# Designing an antibody Fv against a YmaF family protein

The target is a YmaF family protein from *Heliobacterium mobile*; the sequence may be one domain of it.

Target sequence: MSMLHTHRFSFLTNRAKNHRHRMSGFTTYKADVPGHRHVFFGSTTLSLDHVHFFTNVTGPPVRVRGGEHFHRMRGRTSFILGHSHAYNGRSQLDRDLPTIR

Starting antibody Fv, heavy and light variable domains, each numbered sequentially along its own chain: VH: QVQLVQSGAEVKKPGASVKVSCKASGYTSDYDFISWVRQAPGQGIEWMGWIFLDDGQKNYAQKVQGRVTMTTDRSTSTAYMDLRSLRSDDTAVYYCARGRIVEERGHAYFDAMDVWGQGTTVTVSS VL: DVVMTQSPLSLPVTLGQPASISCRSSQSLLHSNGNSLLNWFQQRPGQSPRRLIYKASSRASGVPDRFSGSGSGTDFTLKISRVEAEDVGFYYCMQDLTPIFTFGGGTKVEIK

Predicted complex (target, then binder):
């Protein structure tokens, strides 16, 4: 069994309707194989008396020096109160959290 | 074609625990998850939580948080729901249902409960 | 949690006539892809639920075309164009927009 890893993420959405929300959490666990991707989901922070929901799949691993990696996280939130927010962030590195079996 | 087969009926006393299994057969993917719901006699459907089959990441309903543990066995494509400290109002038919994360046109979303297990009757009586 | 409210709770129907069931959510179910993530399930007496409709209006495989779903945002309707005897049972709406899935209270369809 390959060791499974997760990524923490925390970043802001774009500004829409003159506000932003923070998206944060942990991805699903995956083995570090070529081309792997993680699922991420949750609710944003409260801003202007509402939240948005998000569910998406990361991009493939982006390797950095030393063999660690992160993933691009791009998409749009759910549509609430007549708008949604785009986001274009990235996860933290895989080494920032322990693996599991 | 995915099929879900659940373990058989259980009769338990108050204070005991029950563990229901749900075996998925046929094609599954990295983005498949199993939801657990229950239905008390003459009542509606109550969602209890879900678990991803591949990595075991899970989300529980608040009402059962602290009493439920959901697990998977990746080698057999089986999900488990363990409910502890049983009470008589836990008497219900327990169902598993398959869901997926669907990816289309640069979006992804939950597509929950497209395939259901046959149900497992759990009776809690003194 | 998103609260789902169904009406009516009981729907006596006449064979061959249309039937309509309403579902309302406490907040919009509209996804950024333009779909409302609302499902309808049928549960015949003694059986597991089966999905009839997903994404508010898409009919699941094997579901007769007499079943149709409509609505967007917060208000949704399941219609049966001509009720058949086999349509007796309970019907539930359910949202899967959020990671906490929630069901409506159900509607009992019975032949009068």
């Amino acid at each position: 069994m390959s060791m499974l890893h997760t990524h923490r993420f925390s970043f802001l959405t774009n500004r829409a309707k003159n506000h932003r929300h923070r998206m944060s959490g942990f991805t699903t666990y995956k083995a570090d194989v070529p081309g792997h991707r993680h699922v991420f989901f949750g609710s944003t922070t409260l801003s202007l008396d509402h939240v948005h929901f998000f569910t998406n799949v990361t991009g493939p691993p982006v390797r950095v020096r030393g063999g660690e990696h992160f993933h691009r996280m791009r998409g749009r939130t759910s549509f609430i109160l007549g708008h949604s927010h785009a986001y274009n962030g990235r996860s933290q590195l895989d080494r920032d959290l322990p693996t599991i079996r | 074609q995915v099929q879900l087969v659940q373990s058989g009926a259980e009769v338990k006393k108050p204070g005991a625990s029950v563990k229901v299994s749900c075996k998925a057969s046929g094609y599954t993917s990295d983005y498949d998850f199993i939801s657990w719901v229950r239905q008390a006699p003459g009542q509606g459907i109550e969602w209890m939580g879900w678990i991803f089959l591949d990595d075991g990441q899970k989300n529980y309903a608040q009402k059962v948080q602290g009493r439920v543990t959901m697990t998977t066995d990746r080698s057999t494509s089986t999900a488990y729901m363990d409910l502890r400290s049983l009470r008589s109002d836990d008497t219900a038919v327990y169902y598993c249902a398959r869901g997926r994360i669907v990816e289309e046109r640069g979006h992804a979303y939950f597509d929950a409960m497209d395939v259901w297990g046959q149900g497992t009757t759990v009776t809690v009586s003194s | 949690d998103v609260v789902m409210t169904q009406s009516p709770l009981s729907l006596p129907v006449t064979l061959g006539q249309p039937a309509s069931i309403s579902c309302r959510s406490s907040q919009s179910l509209l996804h950024s892809n333009g779909n409302s993530l609302l499902n309808w399930f049928q549960q015949r007496p003694g059986q597991s639920p089966r999905r009839l409709i997903y994404k508010a209006s898409s009919r699941a495989s094997g579901v007769p075309d007499r079943f149709s779903g409509s609505g967007s945002g917060t208000d949704f309707t399941l219609k049966i164009s001509r009720v058949e005897a086999e349509d007796v049972g309970f019907y539930y709406c359910m949202q899967d927009l959020t990671p906490i899935f929630t069901f409506g209270g159900g509607t009992k369809v019975e032949i009068k």

Every structure and every binding outcome here is computed, not measured, and any of them could be mistaken.

## Heavy-chain Phe110→Leu

The first design changes one residue in CDR-H3, the third heavy-chain loop: Phe110→Leu. Predicted binding is weaker, so the starting design remains the reference. Heavy-chain Phe110 packs against target Phe41 and Thr55; Leu110 keeps only Thr55. Two contacts also disappear elsewhere: the salt bridge between heavy-chain Asp30 and target Lys30, and the packing of heavy-chain Phe52 on target Thr28. Leucine is greasy but smaller than phenylalanine and not aromatic, which probably makes it a poorer partner for an aromatic residue such as target Phe41.

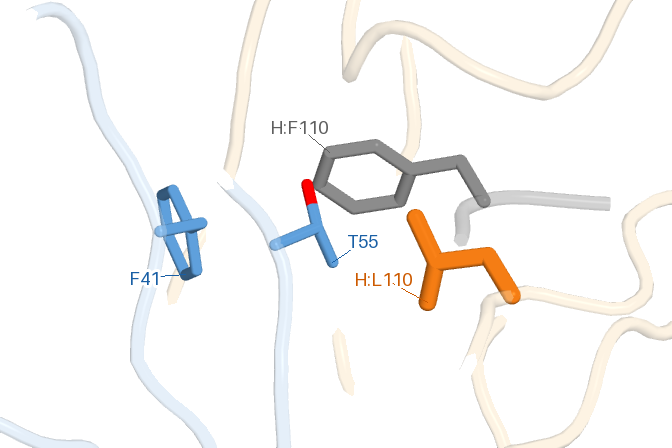
Heavy-chain Phe110→Leu beside target Phe41 and Thr55, with the old side chain in gray, the new one in orange and the target's residues in blue. Each close-up shows one of several predicted models, with close polar atoms joined by dashes; the description keeps to bonds found in a majority of the models.

## Light-chain Ser28→Asn

This design moves to CDR-L1, the first light-chain loop, with Ser28→Asn. Predicted binding is about the same, and the reference keeps Ser28. In both versions the residue makes only a marginal contact with target Phe79. Both side chains are small to medium, polar and uncharged, so swapping them at the fringe of the interface likely changes little.

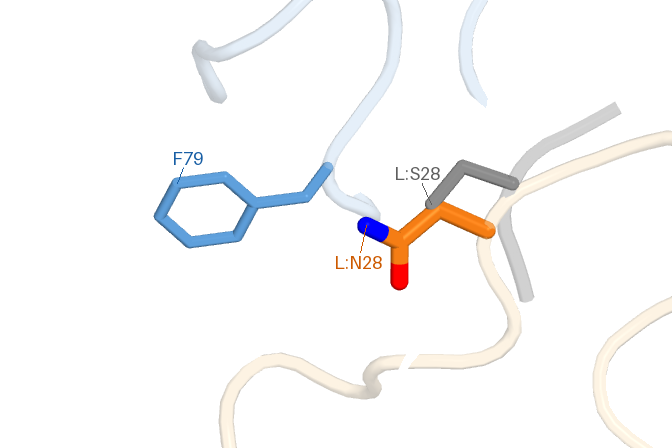
Light-chain Ser28→Asn, with target Phe79.

## Heavy-chain Gln57→Thr

In CDR-H2, the second heavy-chain loop, the mutation is Gln57→Thr. Predicted binding is stronger, and this design becomes the new reference. The side chain of heavy-chain Gln57 hydrogen-bonds to the backbone of target Thr28 and packs on that residue. Thr57 gives up the hydrogen bond, still packs on target Thr28, and adds contact with target Phe41. One plausible reading is that threonine, shorter and carrying a methyl group, suits the nonpolar surface of Phe41 better than the longer, more polar glutamine does.

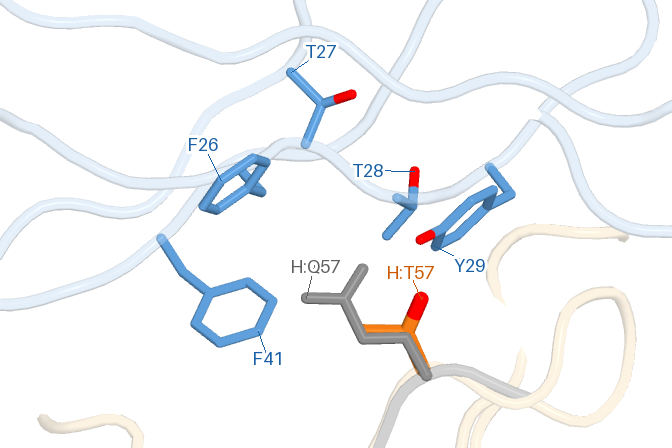
Heavy-chain Gln57→Thr, with target Phe26, Thr27, Thr28, Tyr29 and Phe41.

## Light-chain Leu30→Val

Back in CDR-L1, this design carries Leu30→Val. The prediction barely distinguishes it from the reference, which stays as it is. Leu30 pairs with target Phe79 through a backbone-to-backbone hydrogen bond and also packs on it, and Val30 does both. Light-chain Ser28 gains a hydrogen bond to the backbone of target Phe79, without visible benefit to the result. Since valine is also nonpolar and the backbone bond survives, a neutral outcome seems reasonable.

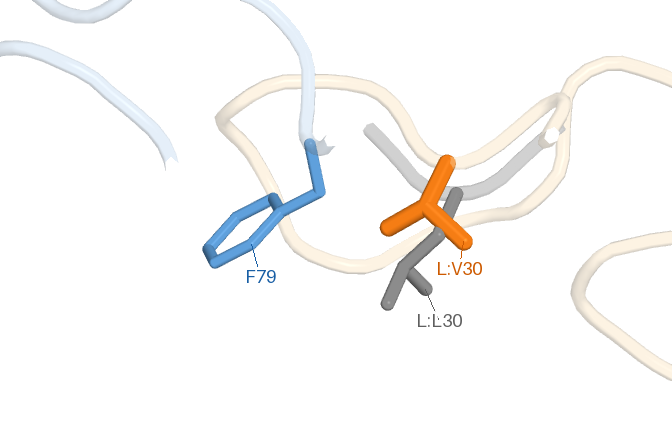
Light-chain Leu30→Val, with target Phe79.

## Heavy-chain Trp50→Leu with heavy-chain Asp55→Ile

Two CDR-H2 mutations arrive together here: Trp50→Leu and Asp55→Ile. Predicted binding is weaker, and neither is carried forward. Heavy-chain Trp50 packs on target Phe41, whereas Leu50 has no lasting contact with the target. Heavy-chain Asp55 packs on target Tyr29 and its side chain hydrogen-bonds to that residue's backbone; Ile55 loses both and packs on target Phe41 instead. Heavy-chain Phe52 also gains contact with Phe41, while light-chain Ser32 loses its packing on target Arg76. The new contacts with Phe41 apparently do not make up for an aromatic contact and a polar one, but the pair cannot tell us which mutation costs more.

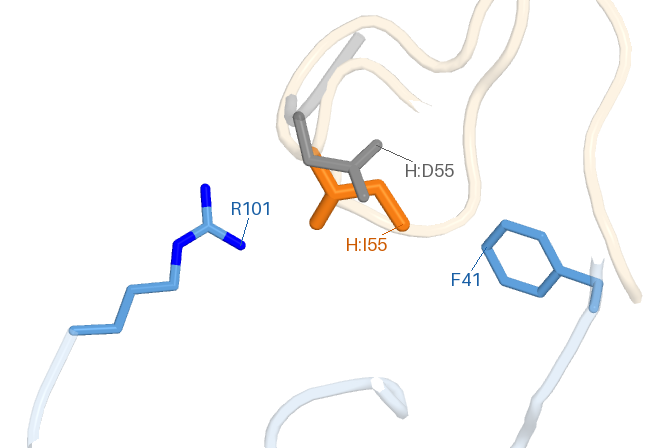
Heavy-chain Asp55→Ile, with target Phe41 and Arg101 and the old binder laid onto the new pose.

## Heavy-chain Tyr31→Ile

This design alters CDR-H1, the first heavy-chain loop, through Tyr31→Ile. Predicted binding is far weaker, so Tyr31 stays in the reference. There, heavy-chain Tyr31 hydrogen-bonds to target Arg37 and packs on target Val39 and Val57. Ile31 holds no stable contact with the target, and the neighboring salt bridge from heavy-chain Asp30 to target Lys30 is lost too. Tyrosine combines a broad aromatic ring with a polar hydroxyl; isoleucine has neither, which may explain why it cannot replace a residue that both packs and hydrogen-bonds.

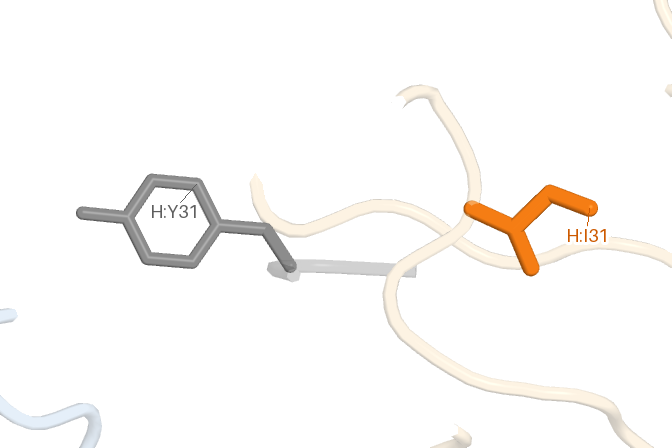
Heavy-chain Tyr31→Ile, with the old binder laid onto the new pose and no target residue close enough to be drawn.

## Heavy-chain His107→Asn

The mutation in this design is His107→Asn, in CDR-H3. Predicted binding is stronger, and Asn107 joins Thr57 in the new reference. Heavy-chain His107 only grazes target Asn56. Asn107 forms side-chain hydrogen bonds to target Asn56 and to the backbone of target Arg76, and the backbone of heavy-chain Gly106 next door also bonds to Asn56. Asparagine's compact amide can both give and accept hydrogen bonds, a likely advantage beside such polar partners.

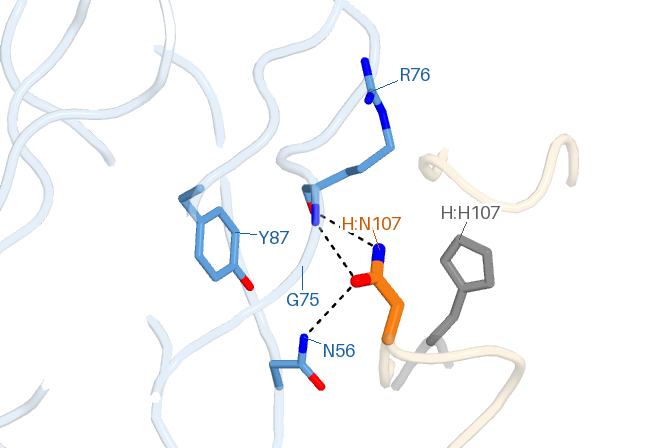
Heavy-chain His107→Asn, with target Asn56, Gly75, Arg76 and Tyr87.

## Heavy-chain Asn107→Leu with light-chain Ser28→Gly

This design combines Asn107→Leu in CDR-H3 with Ser28→Gly in CDR-L1. Predicted binding is far weaker, and the reference keeps both original residues. Leu107 loses both of Asn107's hydrogen bonds and is left with slight contact to target Asn56 and Arg76. Light-chain Gly28 loses the marginal touch that Ser28 had on target Phe79. Heavy-chain Tyr31 gains a hydrogen bond to target Arg37, which does not rescue the design. Leucine's side chain cannot hydrogen-bond, so position 107 is the likelier source of the loss, although the two mutations are not separated.

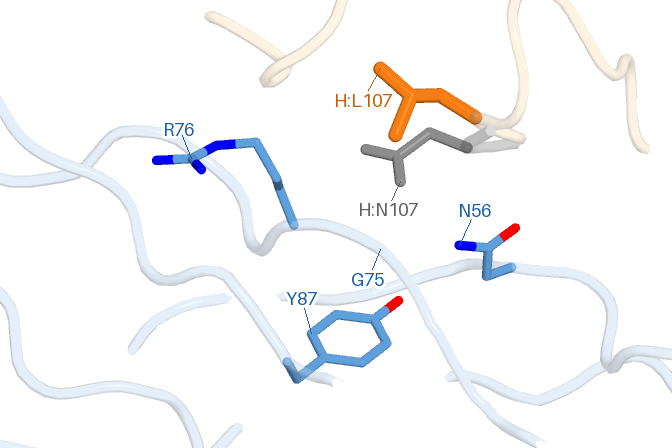
Heavy-chain Asn107→Leu, with target Asn56, Gly75, Arg76 and Tyr87.

## Heavy-chain Gly106→Pro

One residue earlier in CDR-H3, the mutation is Gly106→Pro. Predicted binding hardly moves, and Gly106 stays. The contact here comes from the binder's backbone, which hydrogen-bonds to target Asn56 with either residue. Heavy-chain Asn107 additionally packs on target Arg76, with no clear gain. Retention of the backbone bond fits the unchanged prediction.

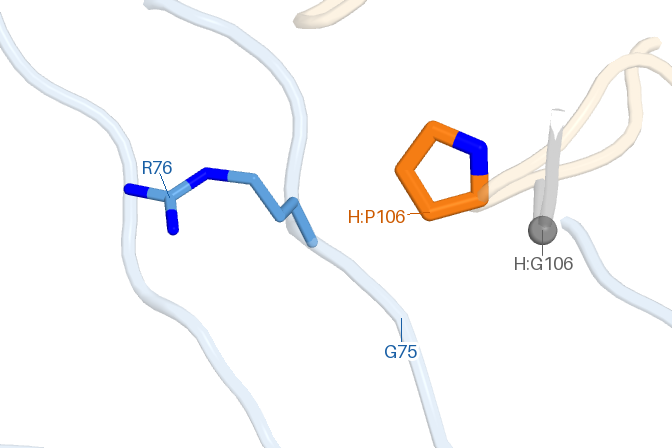
Heavy-chain Gly106→Pro, with target Gly75 and Arg76.

## Heavy-chain Phe110→Arg

Position 110 in CDR-H3 returns, now as Phe110→Arg. Predicted binding is weaker, and Phe110 is retained. The phenylalanine packs on target Phe41 and Thr55; Arg110 hydrogen-bonds to Thr55 but no longer packs on Phe41. Heavy-chain Phe52 picks up contact with target Val39. As with leucine at this position, the aromatic side chain and its contact with Phe41 are gone, and one polar bond does not seem to compensate.

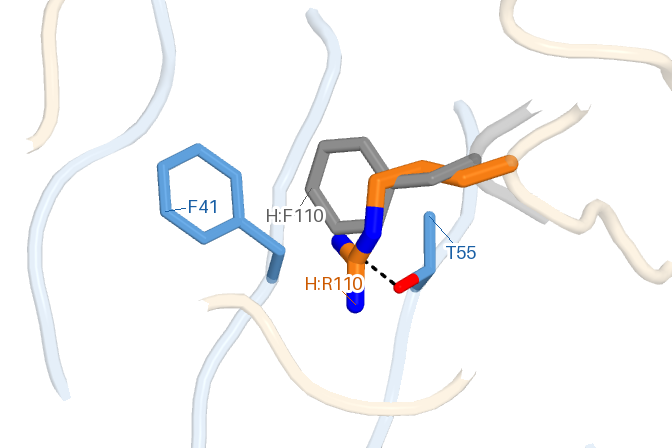
Heavy-chain Phe110→Arg, with target Phe41 and Thr55.

## Light-chain Ser28→Asp

Light-chain position 28, in CDR-L1, is tested again with Ser28→Asp. Predicted binding is about the same, leaving the reference unchanged. Asp28, like Ser28, only skims target Phe79. Light-chain Ser32 loses its packing on target Arg76, yet the prediction does not suffer noticeably. A negative charge probably matters little where the side chain has so little contact.

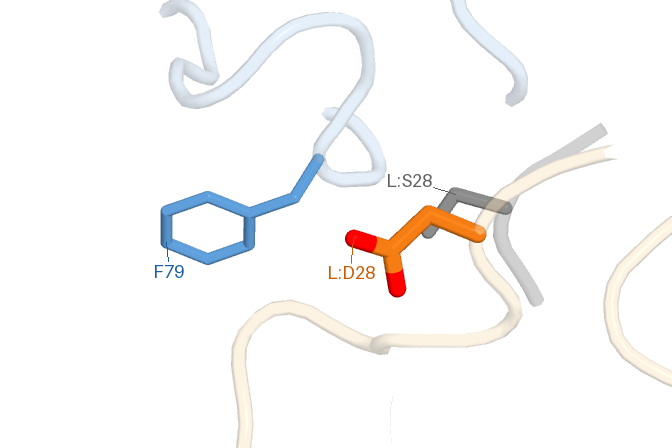
Light-chain Ser28→Asp, with target Phe79.

## Heavy-chain Asn107→Tyr with light-chain Leu30→Ile

Here Asn107→Tyr in CDR-H3 is paired with Leu30→Ile in CDR-L1. Predicted binding is far weaker, and neither mutation is kept. Tyr107 has no stable target contact, so both of Asn107's hydrogen bonds vanish, as does the backbone bond from heavy-chain Gly106 to target Asn56. Ile30 preserves the backbone pairing and the packing on target Phe79. Light-chain Ser32 gains a hydrogen bond to the backbone of target Arg76. The lost contacts point toward position 107, where tyrosine may simply be too bulky, but the design does not isolate it.

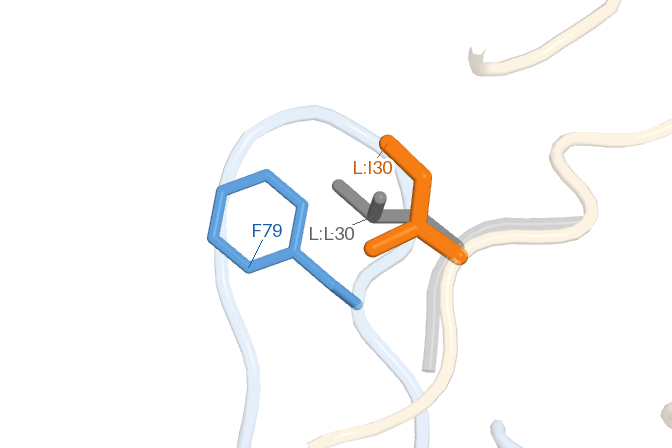
Light-chain Leu30→Ile, with target Phe79.

## Light-chain Leu30→Phe

This design makes a single CDR-L1 mutation, Leu30→Phe. Predicted binding is essentially unchanged, and Leu30 remains. Phe30 retains the backbone-to-backbone hydrogen bond and the packing on target Phe79. The added aromatic ring brings no new listed contact, which is consistent with the flat result.

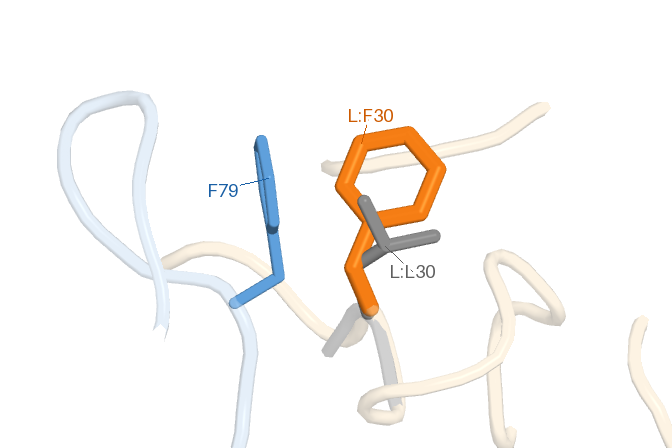
Light-chain Leu30→Phe, with target Phe79.

## Heavy-chain Asp54→Glu with light-chain Ser32→Gly

The two mutations here are Asp54→Glu in CDR-H2 and Ser32→Gly in CDR-L1. Predicted binding is stronger, and both enter the new reference. Heavy-chain Asp54 forms a salt bridge with target Lys30; Glu54 keeps it and also packs on the lysine. Light-chain Ser32 packs on target Arg76, while Gly32 instead makes a backbone-to-backbone hydrogen bond with target Thr77.

Other contacts shift as well. Heavy-chain Phe52 packs on target Val39, the backbone of heavy-chain Ala108 bonds to target Asn56, and the side chain of light-chain His31 bonds to the backbone of target Arg76. Heavy-chain Asn107 loses its bond to Asn56. Glutamate's extra length may help it cover Lys30, but the gain belongs to the pair and cannot be divided.

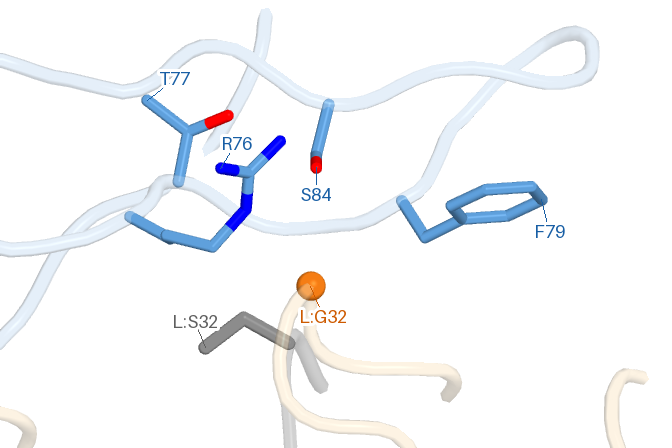
Light-chain Ser32→Gly, with target Arg76, Thr77, Phe79 and Ser84.

## Light-chain Leu30→Glu

The last design places a charge in CDR-L1 with Leu30→Glu. Predicted binding is about the same, so the reference stands. Glu30 still forms the backbone-to-backbone hydrogen bond with target Phe79 and still packs on it. That bond does not depend on the side chain, which may be why even a charged residue is tolerated.

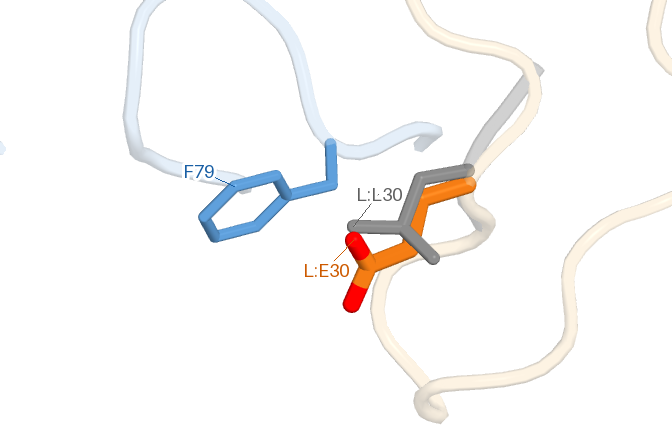
Light-chain Leu30→Glu, with target Phe79.

## The final design

The overall best is the reference carrying heavy-chain Gln57→Thr, His107→Asn and Asp54→Glu, plus light-chain Ser32→Gly. Its predicted binding is far stronger than that of the starting design.

Final antibody Fv, heavy and light variable domains: VH: QVQLVQSGAEVKKPGASVKVSCKASGYTSDYDFISWVRQAPGQGIEWMGWIFLEDGTKNYAQKVQGRVTMTTDRSTSTAYMDLRSLRSDDTAVYYCARGRIVEERGNAYFDAMDVWGQGTTVTVSS VL: DVVMTQSPLSLPVTLGQPASISCRSSQSLLHGNGNSLLNWFQQRPGQSPRRLIYKASSRASGVPDRFSGSGSGTDFTLKISRVEAEDVGFYYCMQDLTPIFTFGGGTKVEIK

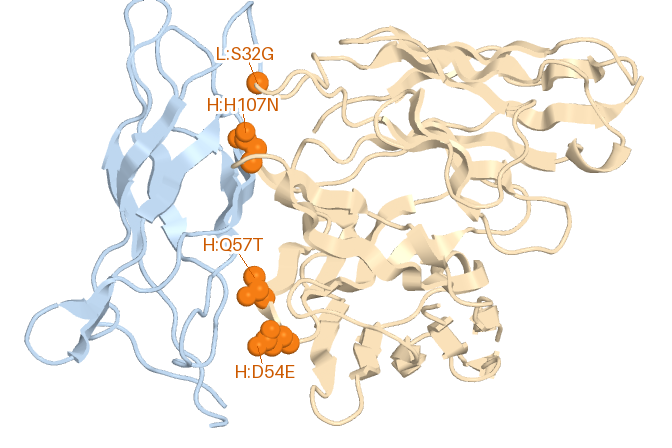
The whole final complex, with the target in pale blue, the binder in pale orange and the side chains that differ from the start as orange spheres.

## What this target wants from a binder

The predictions favor a heavy chain that covers the target's nonpolar patch around Phe41 and Val39 with aromatic side chains. Phe110 is preferred over both leucine and arginine, and Tyr31 strongly over isoleucine. Trp50 and Asp55 are best kept, though they were only changed together. At position 57, small threonine is favored over glutamine.

Near target Asn56 and Arg76, position 107 favors a compact side chain that can hydrogen-bond. Asparagine is predicted to beat histidine, and leucine and tyrosine both coincide with large losses, each alongside a light-chain mutation. Around target Lys30, acidic residues fit the charge: Glu54 is part of a favorable pair with light-chain Gly32, but its own share is unknown.

The light chain is more forgiving. Position 30 accepts valine, phenylalanine or glutamate with little predicted change while its backbone holds target Phe79, and position 28 accepts asparagine or aspartate. Heavy-chain position 106 likewise accepts proline. What the predictions advise against is giving up the aromatic contacts at heavy-chain positions 31 and 110, or putting a greasy or bulky residue at 107.